Student: The target is the Poxvirus Late Transcription Factor VLTF3 like protein from Pandoravirus: MSVATDHFGVRLRHFDDHLMRLQGSAPMSGTDEAIAAVRQWHADRGVARTEDYTVSTVGRALKDQGFKRLYGYKVHIWHRATGNPTPVLASSEENICLQMFMRIQEPQRRACARLSHAGVLPYDYVLYRLFQLLGWTKHTEDGLVLPTNNPAKRQAYDAVWKCICDEVGWEFL

The starting nanobody, numbered sequentially along its chain, is: QVQLQESGGGLVQPGGSLRLSCAASGSISSILVMGWYRQPPGKQREWVATILNDGGTIYADSVKGRFAISRDNAKNTVYLQMNDLKPEDTAVYYCNAVKGGVESWGQGTQVTVSS

In silico complex, binder last:
Amino acid sequence: MSVATDHFGVRLRHFDDHLMRLQGSAPMSGTDEAIAAVRQWHADRGVARTEDYTVSTVGRALKDQGFKRLYGYKVHIWHRATGNPTPVLASSEENICLQMFMRIQEPQRRACARLSHAGVLPYDYVLYRLFQLLGWTKHTEDGLVLPTNNPAKRQAYDAVWKCICDEVGWEFL
Amino acid sequence: QVQLQESGGGLVQPGGSLRLSCAASGSISSILVMGWYRQPPGKQREWVATILNDGGTIYADSVKGRFAISRDNAKNTVYLQMNDLKPEDTAVYYCNAVKGGVESWGQGTQVTVSS
């Protein structure tokens, strides 16, 4: 595997891994400790019922409790903590997402350079936009796939995404 | 919402060919994703093929090499060329499109592969 030719391949593999984590398919060790920390974090804030947990508050709990490494697993951890179902994508739906993700990689690089945006769009944001474009509103309306709670970050990501859409001929929604 | 109308279904012998058409109510050049699904008798609807707005195609393993999806932007039509048809290809075939984040479906066309 050539390092120079695999930069795109690495990002694609990481995005695919993110899709697996969203669906609860990725095997994980050590999550019981994180789940316990998430429960304690909520209890400390007066939230005793797991029905009141959200993916957003689970994500915040992971960061606050020293499990920032597991932030990409926040939907899976929410699922384990609450018993609520995760999104399920058919193989066709995963393939469509991967193809669309592949298509935006060079446009994203150009857009980020033009706008002086450091790094790349977060996978959660990209996935939110792909689901929106694909009409898979169930997964975005349930609060399981969210772009960001931070208005300044949302504005910055939306500017990059607008440039991408303009280049590839997709609607900016 | 895009209106979609399928045509071209029918009865065909095993090994035969059919070409399905999906006519859209407007320009398909701006439609991000179009595709074909099928629902075999007594089974759940399953994906067959997808075509993206730049012409990229994706196929289910069961039809790869036998089916070809294509688009004609001038006619606002997406096609599914089905070759080497088998009895298990018997289904109602549905056209699908996503525009502006809104999914649209046709009413379907029956394909029956039987001797």
């Amino acid at each position: 595997m050539s390092v120079a030719t695999d930069h795109f391949g690495v990002r694609l593999r990481h995005f695919d891994d993110h899709l697996m984590r969203l669906q609860g398919s990725a095997p994980m060790s050590g999550t019981d400790e994180a789940i316990a920390a998430v429960r304690q974090w909520h209890a400390d804030r007066g939230v005793a019922r797991t029905e009141d947990y959200t993916v957003s508050t689970v994500g915040r709990a992971l960061k606050d409790q020293g499990f920032k490494r597991l932030y990409g697993y926040k939907v899976h951890i929410w699922h384990r903590a609450t018993g609520n179902p995760t999104p399920v994508l058919a193989s066709s739906e995963e393939n469509i997402c991967l193809q669309m993700f592949m298509r935006i990689q060079e446009p994203q690089r150009r857009a980020c350079a033009r706008l002086s945006h450091a790094g790349v769009l977060p996978y959660d944001y990209v996935l939110y936009r792909l689901f929106q474009l694909l009409g898979w509103t169930k997964h975005t309306e349930d609060g399981l796939v969210l772009p960001t709670n931070n208005p300044a970050k949302r504005q910055a990501y939306d500017a990059v995404w607008k440039c991408i859409c303009d280049e590839v001929g997709w609607e900016f929604l | 919402q895009v209106q979609l109308q399928e045509s071209g279904g029918g009865l065909v012998q095993p090994g035969g060919s059919l070409r399905l058409s999906c006519a859209a109510s407007g320009s398909i050049s701006s439609i991000l994703v179009m595709g074909w699904y099928r629902q075999p008798p007594g089974k759940q609807r399953e994906w067959v093929a997808t075509i993206l707005n730049d012409g990229g195609t994706i196929y289910a393993d069961s039809v790869k090499g036998r089916f070809a999806i294509s688009r004609d932007n001038a006619k606002n039509t997406v096609y599914l060329q089905m070759n080497d048809l088998k009895p298990e290809d018997t289904a109602v075939y549905y056209c699908n499109a996503v525009k502006g984040g809104v999914e649209s479906w046709g009413q379907g066309t029956q394909v029956t592969v039987s001797s």

Tutor: Nothing here is measured in a lab; structures and effects alike are computed predictions.

Student: If we try Val33Leu in the binder's CDR1, what outcome would you anticipate?

Tutor: A large improvement in predicted binding. With valine, the binder has no reliable placement on the target. With leucine it settles, and the side chain brushes the target's Ile96 and Leu134. The extra reach may suit these hydrophobic residues, though such light contact hardly explains so large a gain. This becomes the parent sequence.

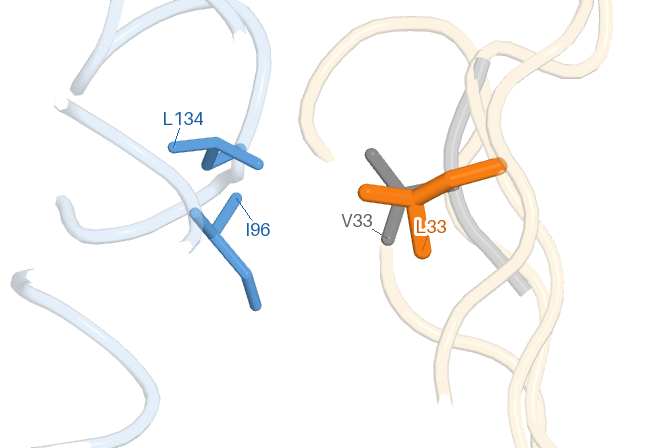
Val33Leu near the target's Ile96 and Leu134, with the old side chain gray, the new one orange and target residues blue. Here and below, any dashes link polar atoms that lie close in one sampled model; the discussion ignores those that don't recur across predictions.

Student: Suppose I claim that Leu33Phe would impair recognition of the target. True?

Tutor: True, predicted recognition is severely impaired, and the binder no longer docks convincingly. Since valine also fares poorly, I infer a narrow size preference: valine may be too short, and a rigid ring too bulky. Leu33 stays.

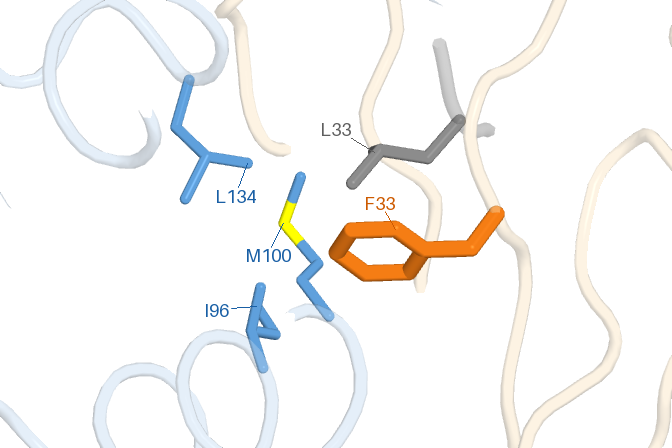
Leu33Phe with the target's Ile96, Met100 and Leu134.

Student: If we make Gly101Ser in CDR3, do we lose affinity?

Tutor: Yes, predicted affinity falls. Gly101 forms a backbone-to-backbone hydrogen bond with the target's Leu133. Serine bonds to the backbone of the target's Gln132 instead, and the binder's Gly100 loses its backbone bond to the target's Glu171. Even a small side chain seems to disturb how this loop lies, so we keep glycine.

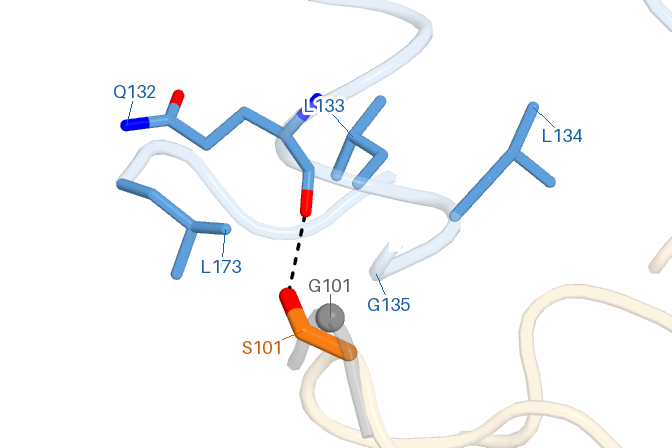
Gly101Ser with the target's Gln132, Leu133, Leu134, Gly135 and Leu173.

Student: Hypothetically, would Asp54Asn in CDR2 make binding worse or better?

Tutor: Much worse, by prediction. Asp54 rests against the target's Arg103 and forms a salt bridge with it, whereas the asparagine variant finds no dependable binding position. The two side chains are nearly the same shape, which points to the negative charge as what matters. Asp54 remains.

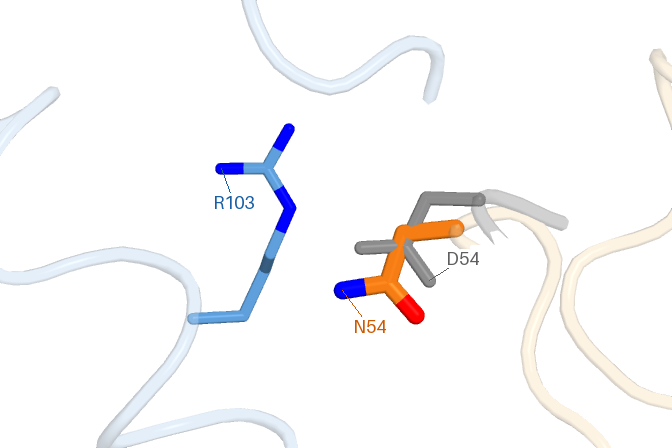
Asp54Asn with the target's Arg103.

Student: Can you assess whether Val98Tyr together with Glu103Ile, both in CDR3, makes a better or a worse binder?

Tutor: A far worse binder, as modelled. In the parent sequence, Val98 packs against the target's Leu134 and the binder's Glu103 grazes it. After both replacements, no credible complex emerges. Tyrosine might crowd that spot, or isoleucine might suit the loop poorly, but this step cannot separate them. Neither is kept.

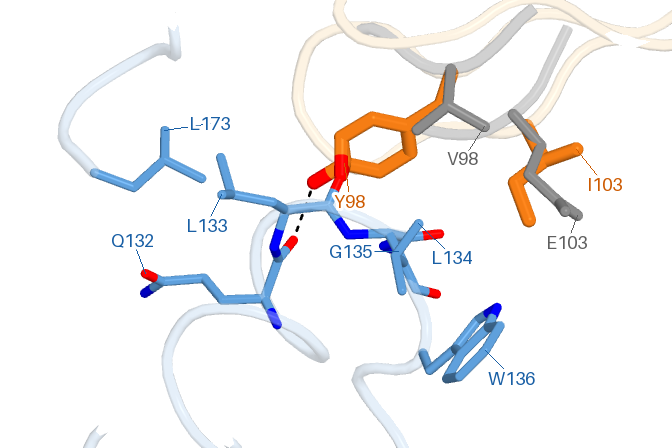
Val98Tyr and Glu103Ile with the target's Gln132 through Trp136 and Leu173.

Student: What would you expect from Ser29Ala in CDR1?

Tutor: Essentially no change in predicted binding. Neither serine nor alanine makes lasting contact with the target, so the hydroxyl probably has no interface role to lose. The parent sequence keeps Ser29.

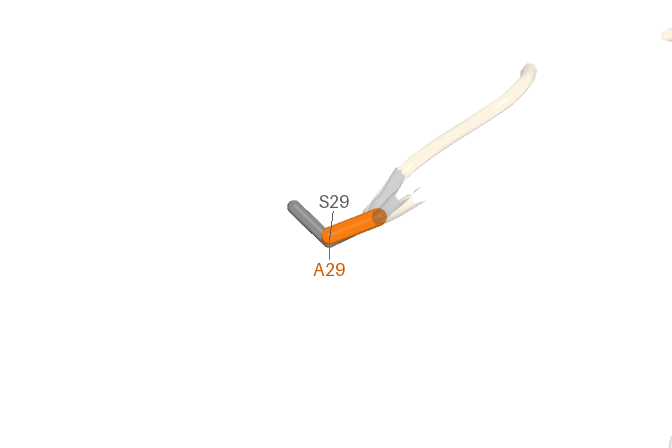
Ser29Ala, with no target residue close enough to draw.

Student: Is it true that Ile31Phe, also in CDR1, would impair recognition?

Tutor: Not true; predicted recognition improves. Neither side chain touches the target consistently, so the contacts here don't explain it. Elsewhere, the binder's Leu52 gains packing on the target's Arg103, and its Asn53 gains a hydrogen bond to the backbone of the target's Val168, while Gly101 loses its bond to the target's Leu133. The ring may act indirectly by adjusting the loops. Phe31 joins the parent sequence.

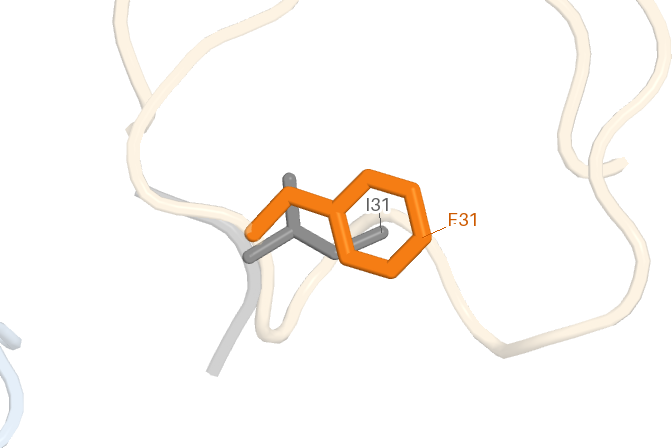
Ile31Phe, with no target residue near enough to show.

Student: Does Leu52Phe in CDR2 cost us affinity?

Tutor: No, predicted affinity holds about level. Leucine packs on the target's Arg103, while phenylalanine spreads across Gln99, Met100, Arg103 and Trp170. The binder also shifts. Its Tyr37 gains a hydrogen bond to the target's Gln99, and its Trp47 moves from the target's Ser92 to Gln99 and Met102, but its Leu32 loses packing on the target's Leu133 and Leu134. Gains and losses apparently cancel, and the replacement is not carried forward from this step.

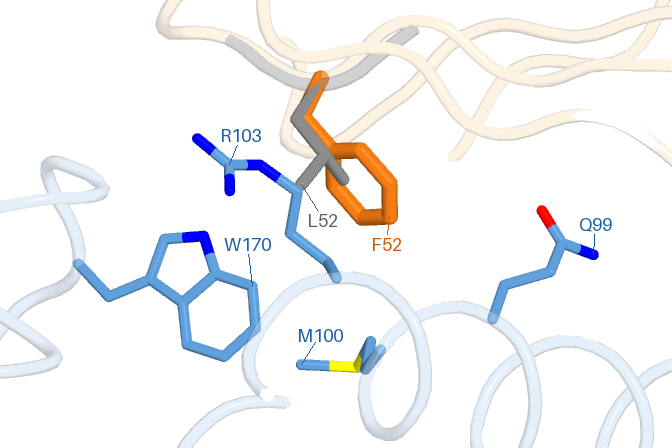
Leu52Phe with the target's Gln99, Met100, Arg103 and Trp170, the old binder laid onto the new pose.

Student: Would Gly101Arg leave the binder worse or better at binding?

Tutor: Far worse, the prediction says. Gly101 now lightly touches the target's Gln132, Leu133, Gly135 and Leu173, and with arginine the binder has no settled position. Taken with the serine result, this suggests that the turn needs glycine's small size or backbone flexibility. Gly101 stays.

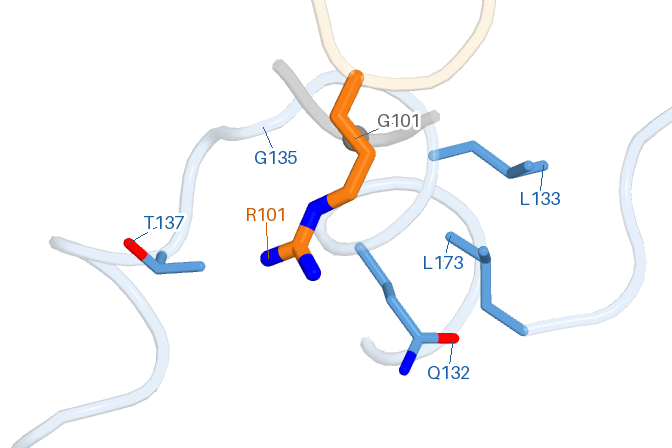
Gly101Arg with the target's Gln132, Leu133, Gly135, Thr137 and Leu173.

Student: How do you judge Leu32Lys in CDR1: a better or a worse binder?

Tutor: A worse predicted binder. Leu32 nestles among the target's Met100, Leu133, Leu134 and Trp170. With lysine the binder docks differently, and the new side chain forms salt bridges with the target's Asp16 and Glu94 and packs on Glu94 and Leu98. Burying a charge in the original hydrophobic patch is probably costly, and the new pairings don't seem to compensate. We keep Leu32.

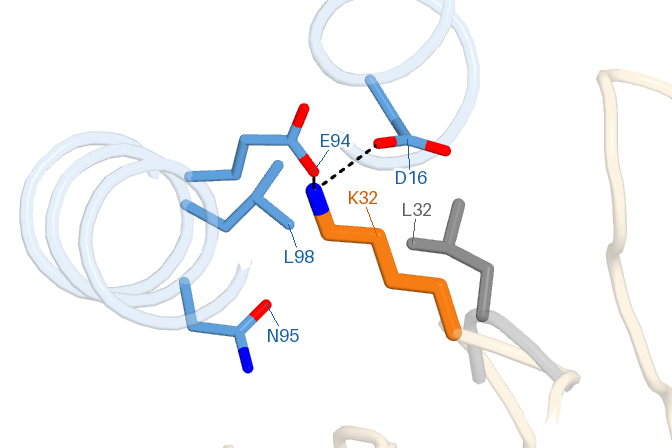
Leu32Lys with the target's Asp16, Glu94, Asn95 and Leu98, the old binder laid onto the new pose.

Student: If we try Asn53Asp and Asp54Glu together in CDR2, what do you anticipate?

Tutor: A decline in predicted binding. Asn53 hydrogen bonds to the target's Trp170 and to the backbone of Val168 and Gly169. Aspartate keeps the Trp170 bond but trades the backbone bonds for a salt bridge with the target's Arg103, which Glu54 also pairs with. The binder's Leu52 moves from that arginine to the target's Gln99, and Leu33 gains packing on the target's Ile96.

Aspartate cannot donate hydrogen bonds to backbone carbonyls as asparagine can, which may be the cost, although the longer Glu54 could contribute too. Both are dropped.

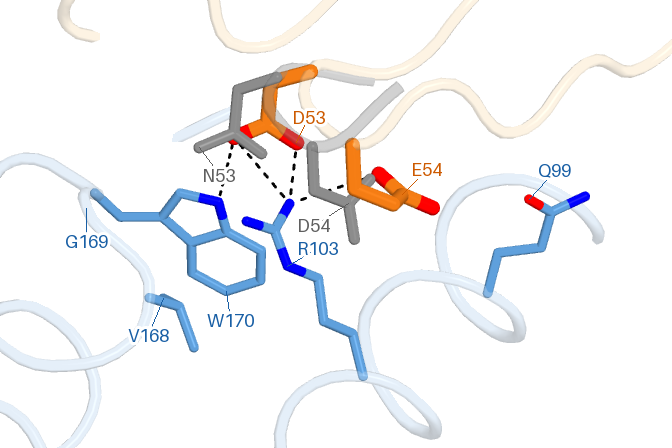
Asn53Asp and Asp54Glu with the target's Gln99, Arg103, Val168, Gly169 and Trp170.

Student: Leu52Phe combined with Glu103Asn would impair recognition. True?

Tutor: Not true; recognition is predicted to improve. Phe52 covers the target's Ile96, Gln99 and Arg103, where leucine packs only on the arginine. The binder's Glu103 merely skims the target's Leu134 and Trp136, while Asn103 hydrogen bonds to the backbone of Leu134. Since Leu52Phe alone is neutral, the asparagine appears to matter, though it may need the phenylalanine alongside it. Both enter the parent sequence.

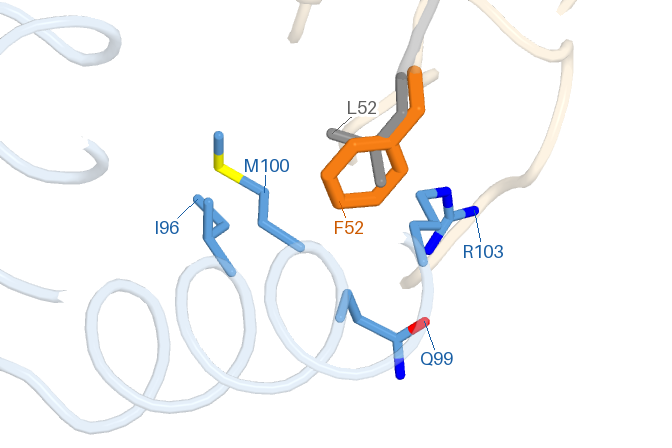
Leu52Phe with the target's Ile96, Gln99, Met100 and Arg103.

Student: If we then make Phe52Asn, do we lose affinity?

Tutor: Yes, predicted affinity falls sharply. The ring's broad packing gives way to faint contact with the target's Gln99 and Arg103. Next door, the binder's Asn53 gains a hydrogen bond to that arginine but loses the one to the target's Trp170. A small polar group probably cannot cover this helix face, so Phe52 stays.

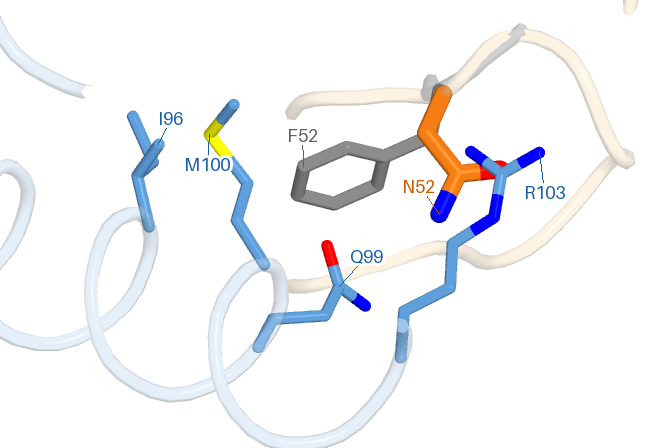
Phe52Asn with the target's Ile96, Gln99, Met100 and Arg103.

Student: Would Thr50Gly with Asp54Gln, both in CDR2, make binding worse or better?

Tutor: Worse, as computed. Thr50 just reaches the target's Ile96, and glycine makes no stable contact. Gln54 exchanges the salt bridge for hydrogen bonds to the target's Arg103 and the backbone of Val168, while the binder's Asn53 loses its bonds to Val168 and Trp170. The binder's Leu33 and Trp47 gain packing on the target's Ile96, and Phe52 on its Met100. Lost charge would fit the Asp54Asn result, but the glycine may share the blame. Neither is adopted.

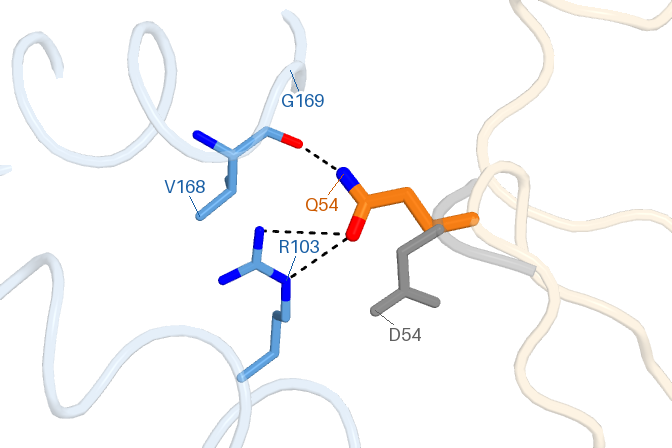
Asp54Gln with the target's Arg103, Val168 and Gly169.

Student: And does Phe52Ile give a better or a worse binder?

Tutor: A worse one, in the prediction. Isoleucine keeps the packing on the target's Arg103 but loses Ile96 and Gln99, even as the binder's Gly101 regains its backbone bond to the target's Leu133. Hydrophobic character seems to help here, and in this parent sequence the ring's breadth appears to add more. Phe52 is retained.

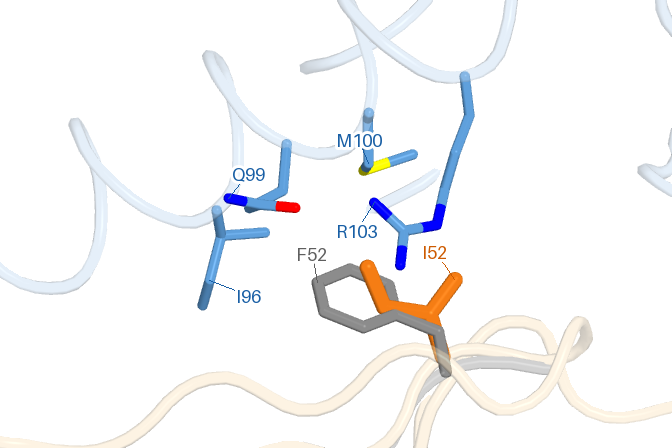
Phe52Ile with the target's Ile96, Gln99, Met100 and Arg103.

Student: Which design comes out best overall?

Tutor: The one carrying Ile31Phe, Val33Leu, Leu52Phe and Glu103Asn, which has a confidently modelled interface and far better predicted binding than the start: QVQLQESGGGLVQPGGSLRLSCAASGSISSFLLMGWYRQPPGKQREWVATIFNDGGTIYADSVKGRFAISRDNAKNTVYLQMNDLKPEDTAVYYCNAVKGGVNSWGQGTQVTVSS

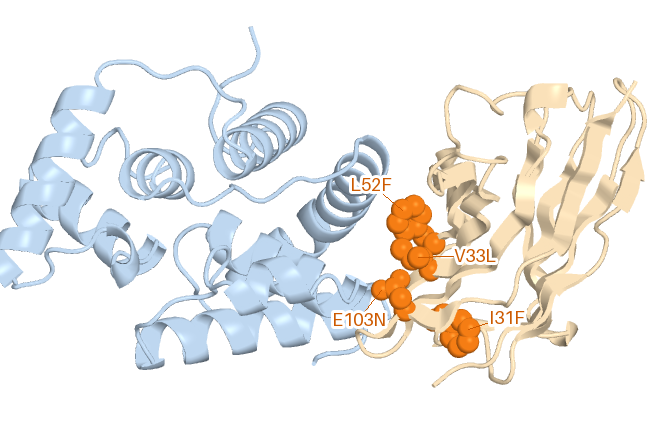
The final complex, with the target pale blue, the binder pale orange and side chains that differ from the start as orange spheres.

Student: What does this target want from a binder?

Tutor: The predictions favor hydrophobic packing bordered by well-placed polar groups. The binder's Leu32 fills the patch formed by the target's Met100, Leu133, Leu134 and Trp170, with the binder's Val98 also against Leu134. Its Phe52 lies across the target's Ile96, Gln99 and Arg103, while its Trp47 and Ile58 rest on the target's Ser92 and Gln99, respectively. Leucine at binder position 33 and phenylalanine at 31 help despite little or no direct contact.

Among the binder's polar groups, they favor a negative Asp54 against the target's Arg103, a neutral Asn53 bonding to the target's Val168, Gly169 and Trp170, and Asn103, alongside Phe52, bonding to the backbone of the target's Leu134. The binder's Gly100 adds a backbone bond to the target's Glu171.

In the binder, they argue against lysine at 32, valine or a ring at 33, a small polar residue or isoleucine at 52, removing the charge at 54, and giving Gly101 a side chain.